Reshaping a nanobody interface with a DUF1508 protein

The starting design is a 120-residue nanobody modelled against a helix and the neighbouring strands of a DUF1508 domain-containing protein from Methylobacterium. All structures and binding outcomes here are predictions, with no experimental measurements behind them.

Target sequence: MSDIQTDTYPFSLDVEPVGESGSLFQWSIRKNGKLHQRSDRKHPTEAKARAHGEAEIERLIRDRGR

Starting nanobody, numbered sequentially along the chain: QVQLQESGGGLVQAGGSLRLSCAASGSTSSILWVDWDRQAPGKQRELVATIFKSGGTDYADSVKGRFTISRDNAKNTVYLQMNSLKPEDTAVYYCNAGLLLSNGNIRIYWGQGTQVTVSS

Modelled complex:
Amino acid sequence: MSDIQTDTYPFSLDVEPVGESGSLFQWSIRKNGKLHQRSDRKHPTEAKARAHGEAEIERLIRDRGR
Amino acid sequence: QVQLQESGGGLVQAGGSLRLSCAASGSTSSILWVDWDRQAPGKQRELVATIFKSGGTDYADSVKGRFTISRDNAKNTVYLQMNSLKPEDTAVYYCNAGLLLSNGNIRIYWGQGTQVTVSS
């Protein structure tokens, strides 16, 4: 046993299908389990929603104070 | 999971240069950013530089203009080019990476560190 276990970062990103048809996708960012931000628009694919959400995580991380 | 291995540390005279490497293996496509941190004995760990998946970079004020973080995606390796080194740059340098997991959580993985010693 020698590997260092890492901590969970306070932000998380989820991508979920939305609408009755489930054909569009929305991302949600939570901070410590509580909803912090949700995409303003719905995305045509899971991959596009995830990429947009990842860019927003980057923005939040850049604001974390250095 | 990802594993990070730092290399390139050593002893160098003030004014000299070193290039640190952080080689990543495993689930590297899930990496959202890589940081270099450093910790000198008796001091708090400090963030030195960050490179994001997008290619964006940020630096601590103490190293701006002297250090450059960069990435070679083909080699899954992040570099820290350290120029104009000063004795106060002496520290153990760690790379760490934030990974987006399939469950939506972000987890931080750390390397073991590489010693940089700058003599006057």

Binder loops CDR1 and CDR2 cover the helix: Trp33 and Phe52 meet target Ile61, while Lys53, Asp58 and Asp35 form salt bridges with target Glu54, Arg62 and Arg64, respectively. CDR3 follows the strands, making backbone hydrogen bonds to target Asp7, Tyr9 and Leu13. Each candidate alters the nanobody of the working design, the best so far.

The first candidate changes Thr50, which grazes target Arg64, to Asn. Predicted affinity is about the same, and Thr50 stays. Asn50 finds no steady partner, suggesting that little rests on this position in the starting pose.

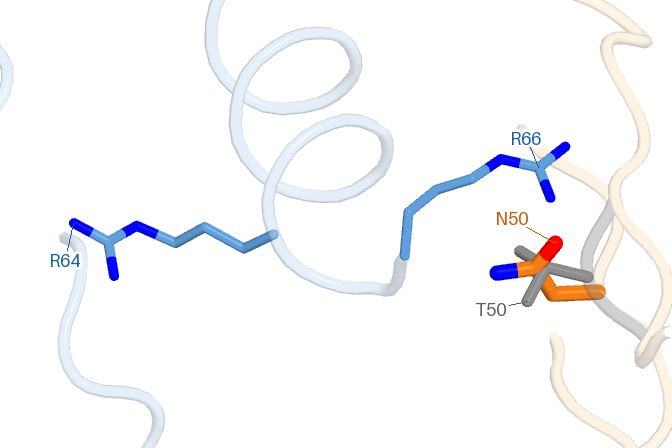
Thr50 to Asn, with the old side chain gray, the new one orange, and target Arg64 and Arg66 blue. Dashes in these pictures mark polar contacts in a single prediction; some don't hold up in repeat predictions, and the text doesn't count them.

Ser54 to Asp replaces a hydrogen-bond partner of target Glu58. Predicted affinity is lower. Asp54 sets a negative charge beside that glutamate, and binder Thr57 and Asp58 lose their bonds to target Arg62. Repulsion probably displaces the loop.

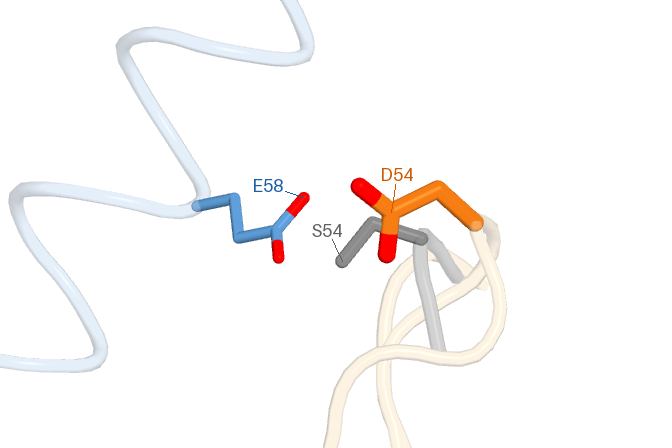
Ser54 to Asp beside target Glu58.

Leu32, which rests against target Glu54, is changed to Tyr, and predicted affinity falls. Tyr32 keeps the contact, but binder Lys53 loses its salt bridge to the same glutamate, perhaps crowded by the ring.

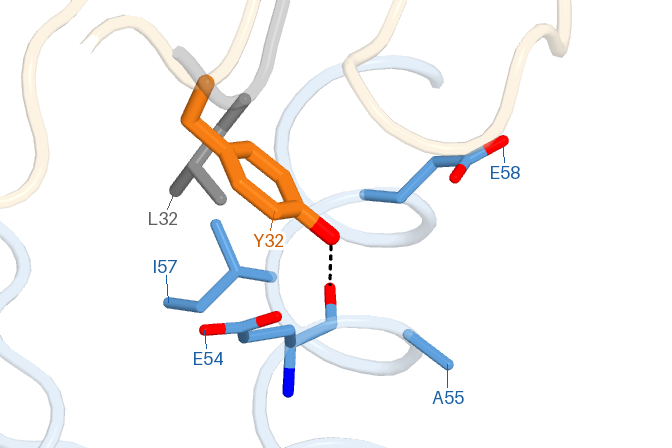
Leu32 to Tyr near target Glu54, Ile57 and Glu58.

Leu100 to Ser is paired with Asn105 to Phe. The leucine lies against target Leu13 and Glu54, while the asparagine skims target Ser12. The pair has lower predicted affinity. Ser100 only brushes target Arg50 and Phe105 gains nothing, so lost hydrophobic packing is a plausible cause.

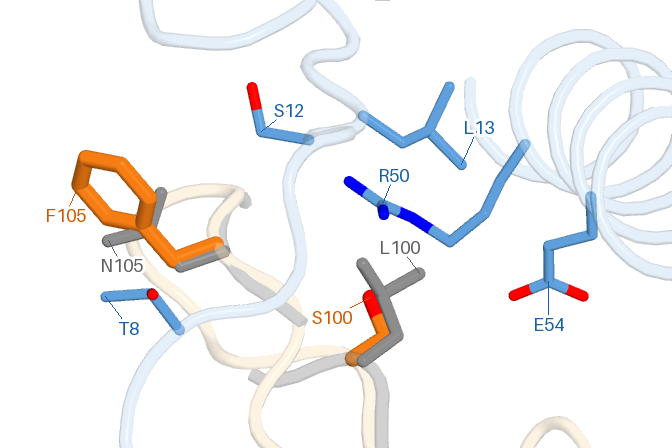
Leu100 to Ser and Asn105 to Phe near target Ser12, Leu13, Arg50 and Glu54.

The next candidate combines Lys53 to Tyr, Ile106 to Val and Ile108 to His. The lysine pairs with target Glu54, and both isoleucines lean on target Tyr9. Predicted affinity is far lower, and no reliable pose emerges. Removing a salt bridge while disturbing the strand contacts may be too much at once.

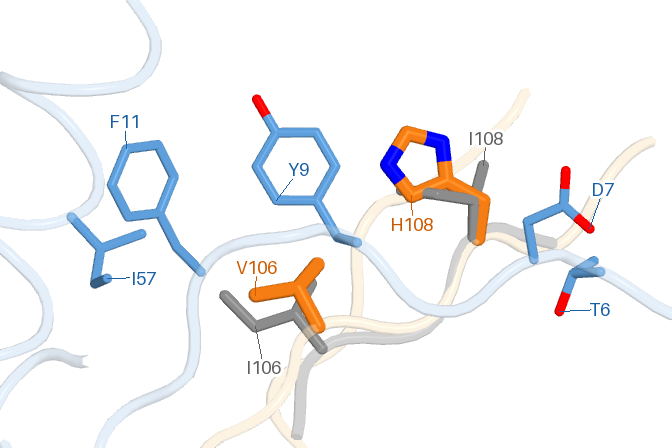
Ile106 to Val and Ile108 to His, laid onto the earlier pose near target Asp7, Tyr9 and Ile57.

Ile106 to Leu and Ile108 to Gln alter the same neighbours of target Tyr9. Predicted affinity holds level, and neither is kept. Leu106 adds packing and a backbone bond with target Phe11, while Gln108 loses the backbone bond to target Asp7. Gain and loss may cancel.

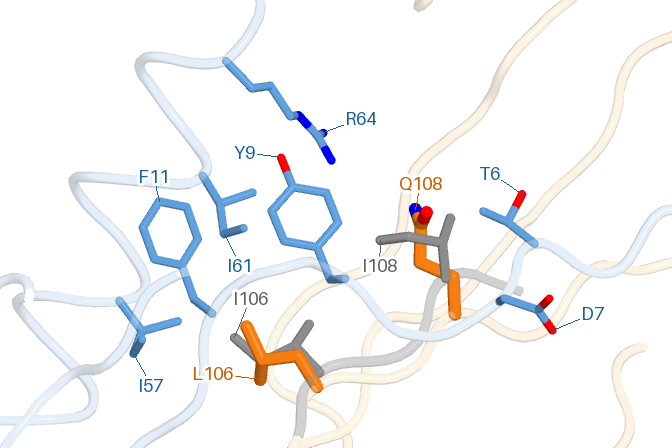
Ile106 to Leu and Ile108 to Gln near target Asp7, Tyr9 and Phe11.

Trp33 to Phe comes with Ile106 to Val. The tryptophan touches target Tyr9 and Ile61, the isoleucine target Tyr9 and Ile57. Predicted affinity drops sharply. The complex cannot be modelled confidently, though shrinking both side chains could loosen its hydrophobic centre.

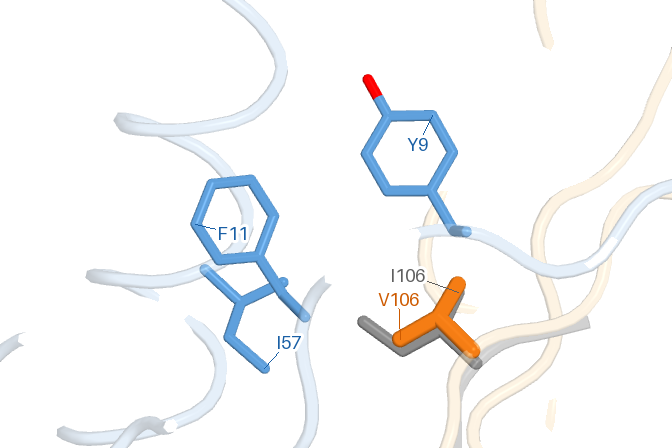
Ile106 to Val near target Tyr9, Phe11 and Ile57.

Ile106 to Val is next combined with Phe52 to Tyr, at a ring that covers target Glu58, Ile61 and Arg62. Predicted affinity is much lower, with no dependable pose. The added hydroxyl may fit poorly, but its effect cannot be separated from the valine's.

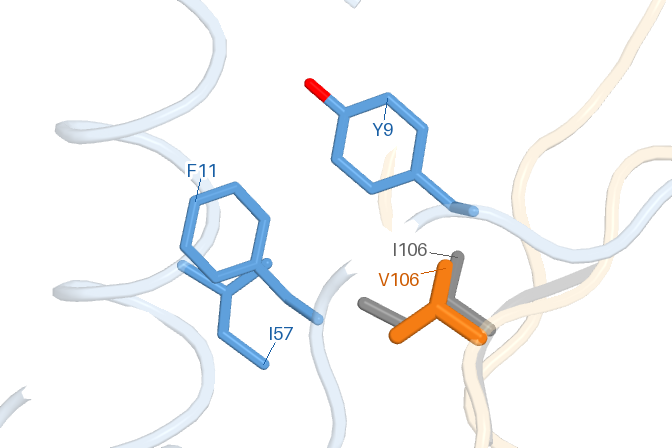
Ile106 to Val with target Tyr9, Phe11 and Ile57.

Leu32 to Tyr, Thr50 to Ile and Gly104 to Asn involve, respectively, packing with target Glu54, a faint contact with target Arg64 and a backbone bond to target Leu13. The result is far lower predicted affinity and an uncertain placement. Tyr32 is unfavourable alone, and losing glycine's flexibility may add strain.

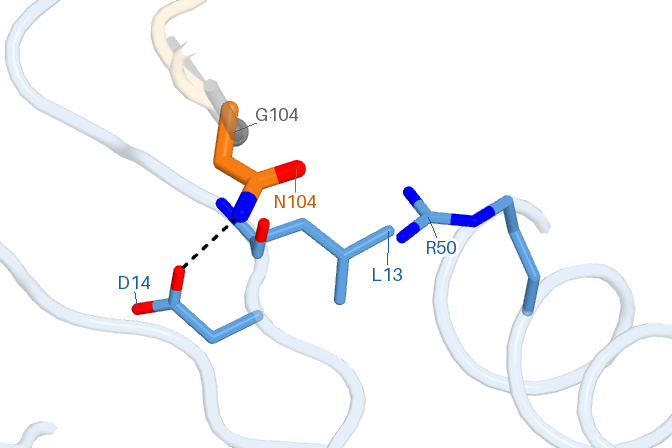
Gly104 to Asn near target Leu13, Asp14 and Arg50.

Gly56 to Ala accompanies Asp58 to Leu. The glycine skirts target Glu58 and Arg62, and the aspartate pairs with target Arg62 and Arg66. Predicted affinity hardly moves, so the starting design remains the working design. Leu58 lies against target Arg62, where packing may compensate for the lost salt bridges.

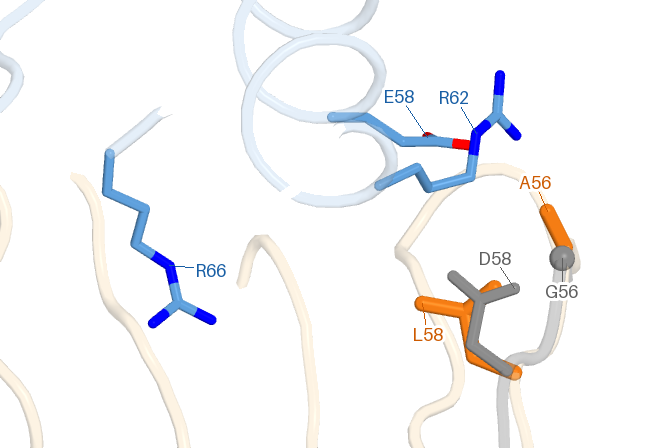
Gly56 to Ala and Asp58 to Leu near target Glu58, Arg62 and Arg66.

Phe52 to Trp enlarges the ring over target Glu58, Ile61 and Arg62, while Ile106 to Gly removes a side chain touching target Tyr9 and Ile57. Predicted affinity is higher, and this becomes the working design. Trp52 also reaches target Arg66, and Gly106 makes a backbone bond with target Phe11. Binder Leu32 and Leu100 now meet target Ile57, and the backbone of binder Leu99 bonds to target Tyr9. Broader helix coverage and a resettled CDR3 may both contribute.

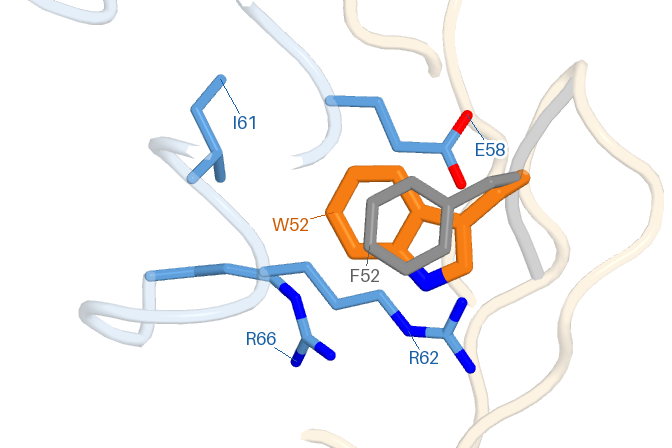
Phe52 to Trp against target Glu58, Ile61, Arg62 and Arg66.

Arg107 to Ala shortens a residue in marginal contact with target Asp7, Thr8 and Tyr9. Predicted affinity is essentially unchanged, and Arg107 stays. Alanine makes the same light contacts, so the long, charged side chain seems to add little.

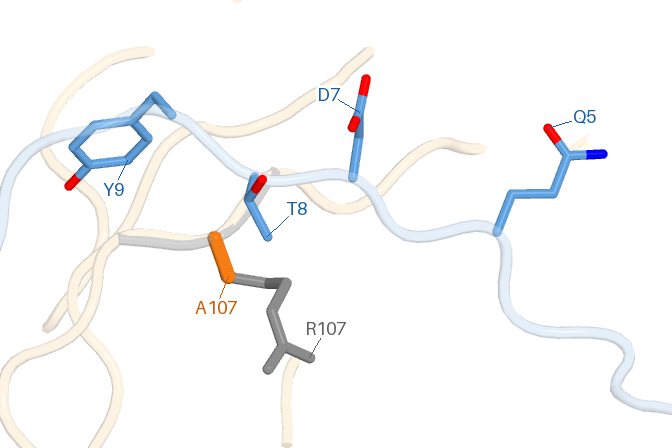
Arg107 to Ala near target Asp7, Thr8 and Tyr9.

Thr50 to Pro, Asn105 to Ile and Arg107 to Trp come together. Thr50 now hydrogen-bonds to target Arg66, while the others only skim the strands. Predicted affinity is lower. Trp107 gains packing with target Thr6 and Thr8, but Pro50 has no steady partner, and neighbouring CDR2 residues lose contacts with target Arg62 and Arg66. Proline, which lacks a hydroxyl and constrains the backbone, may distort that loop.

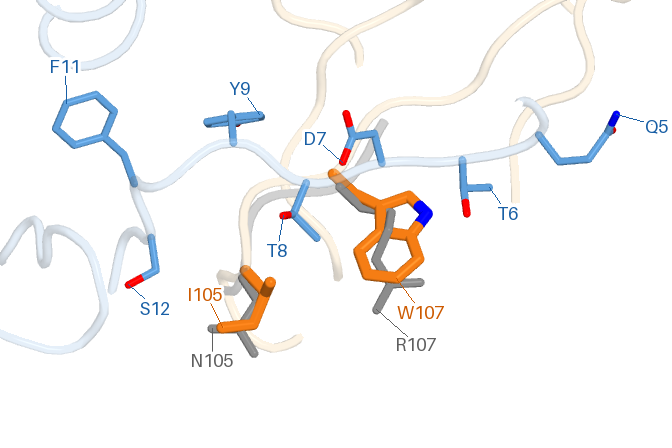
Arg107 to Trp and Asn105 to Ile near target Thr6, Thr8, Phe11 and Ser12.

Trp33 to Phe is joined by Ile108 to Thr. The tryptophan spans target Tyr9 and Ile61, and the isoleucine lies along target Asp7 to Tyr9. Predicted affinity declines. Phe33 reaches target Arg66 but loses target Ile61, while Thr108 keeps only glancing contacts, without the backbone bond to target Asp7. The smaller residues probably fill these sites less well.

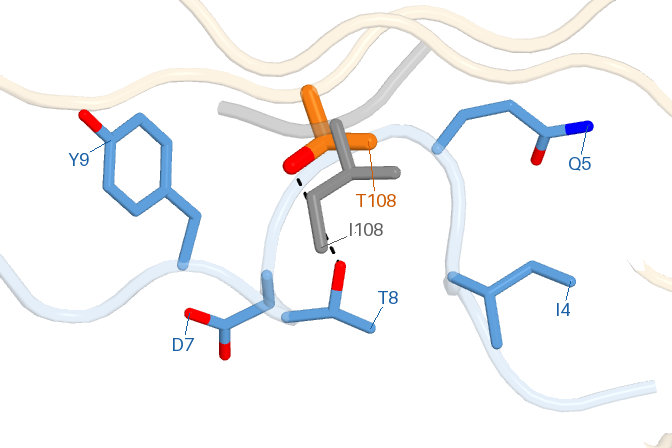
Ile108 to Thr near target Asp7, Thr8 and Tyr9.

Leu101, which has no steady target contact, is changed to Phe. Predicted affinity rises, and the replacement is carried forward. Phe101 takes over the backbone bond to target Leu13 from binder Gly104, while binder Leu100 and Asn105 gain packing with target Ser12 and Tyr9, respectively. The ring probably acts indirectly, by shaping CDR3.

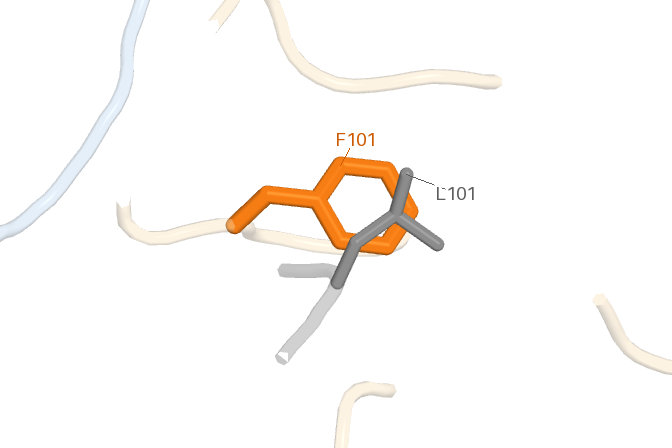
Leu101 to Phe, with no target residue close enough to draw.

Trp52 to Tyr alters the ring lying over target Glu58, Ile61 and Arg62. This replacement alone gives far lower predicted affinity. Tyr52 gains a hydrogen bond to target Arg66 but leaves target Ile61, suggesting that a polar bond is a poor substitute for hydrophobic coverage here.

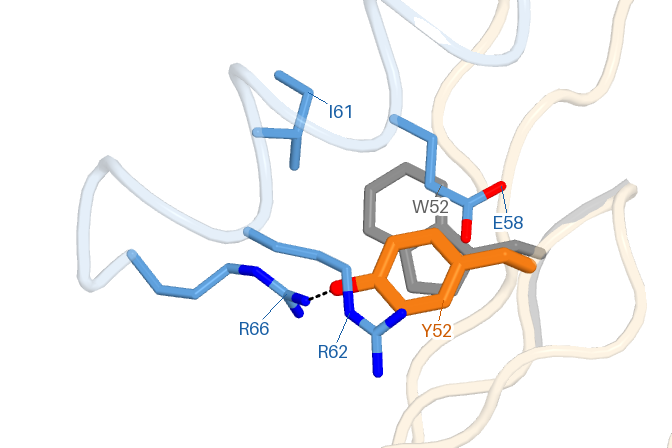
Trp52 to Tyr near target Glu58, Ile61, Arg62 and Arg66.

Phe101 to Tyr adds a hydroxyl to the residue whose backbone bonds to target Leu13. Predicted affinity is similar, and Phe101 stays. The bond persists, consistent with a ring that matters mainly for loop shape.

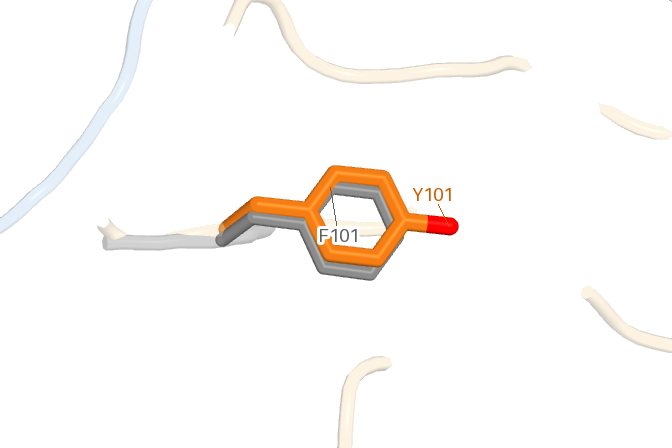
Phe101 to Tyr, with no target residue near enough to show.

Thr50 to Asp, Gly98 to Trp and Ser102 to Lys affect, respectively, a hydrogen bond to target Arg66, a slight contact with target Tyr9 and packing with target Asp14. Predicted affinity is much lower. Without a trustworthy pose the cause is unclear, though tryptophan may not fit where glycine sits.

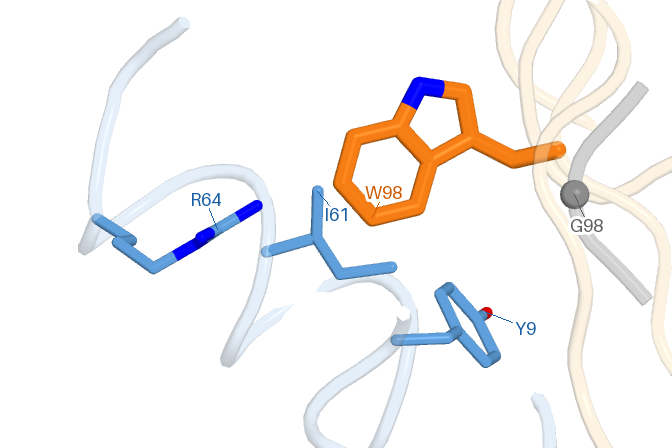
Gly98 to Trp near target Tyr9, Ile61 and Arg64.

Another candidate combines Ser54 to Asn, Asn103 to Arg and Arg107 to Thr. The serine hydrogen-bonds to target Glu58, the asparagine grazes target Ser12, and the arginine brushes target Asp7 to Tyr9. Predicted affinity is higher, and all three are kept. Asn54 preserves the hydrogen bond without aspartate's charge, Arg103 remains peripheral, Thr107 settles against target Thr6, and binder Trp52 regains target Arg66. The added packing may explain the gain, but no single replacement can be credited.

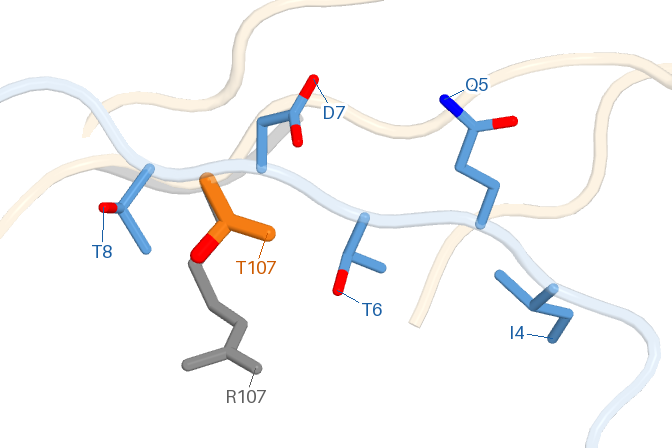
Arg107 to Thr near target Gln5, Thr6, Asp7 and Thr8.

This candidate is the best overall, with a confidently modelled interface and far higher predicted affinity than the start. It carries Phe52 to Trp, Ser54 to Asn, Leu101 to Phe, Asn103 to Arg, Ile106 to Gly and Arg107 to Thr.

Final nanobody: QVQLQESGGGLVQAGGSLRLSCAASGSTSSILWVDWDRQAPGKQRELVATIWKNGGTDYADSVKGRFTISRDNAKNTVYLQMNSLKPEDTAVYYCNAGLLFSRGNGTIYWGQGTQVTVSS

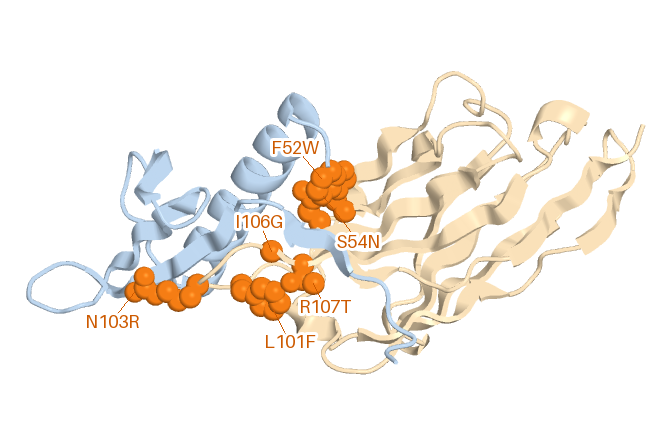
The final complex, with the target pale blue, the binder pale orange and the side chains that differ from the start as orange spheres.

The predictions favour a binder that covers target Tyr9, Ile57 and Ile61 with hydrophobic side chains: tryptophan at binder position 52 and probably at 33, supported by leucines at 32 and 100. Around this patch they favour binder Lys53 opposite target Glu54, Thr50 opposite target Arg66, and a neutral hydrogen-bonding residue at 54 opposite target Glu58. Along the strands they favour backbone pairing by CDR3, with an aromatic residue at 101, isoleucine at 108 and, alongside Trp52, glycine at 106. Binder positions 58 and 107 appear more tolerant.

The clearest things to avoid in the binder are negative charge at 54 and tyrosine at 32 or 52. Valine at 106, proline at 50 and tryptophan at 98 also accompany lower predicted affinity, but none is tested alone.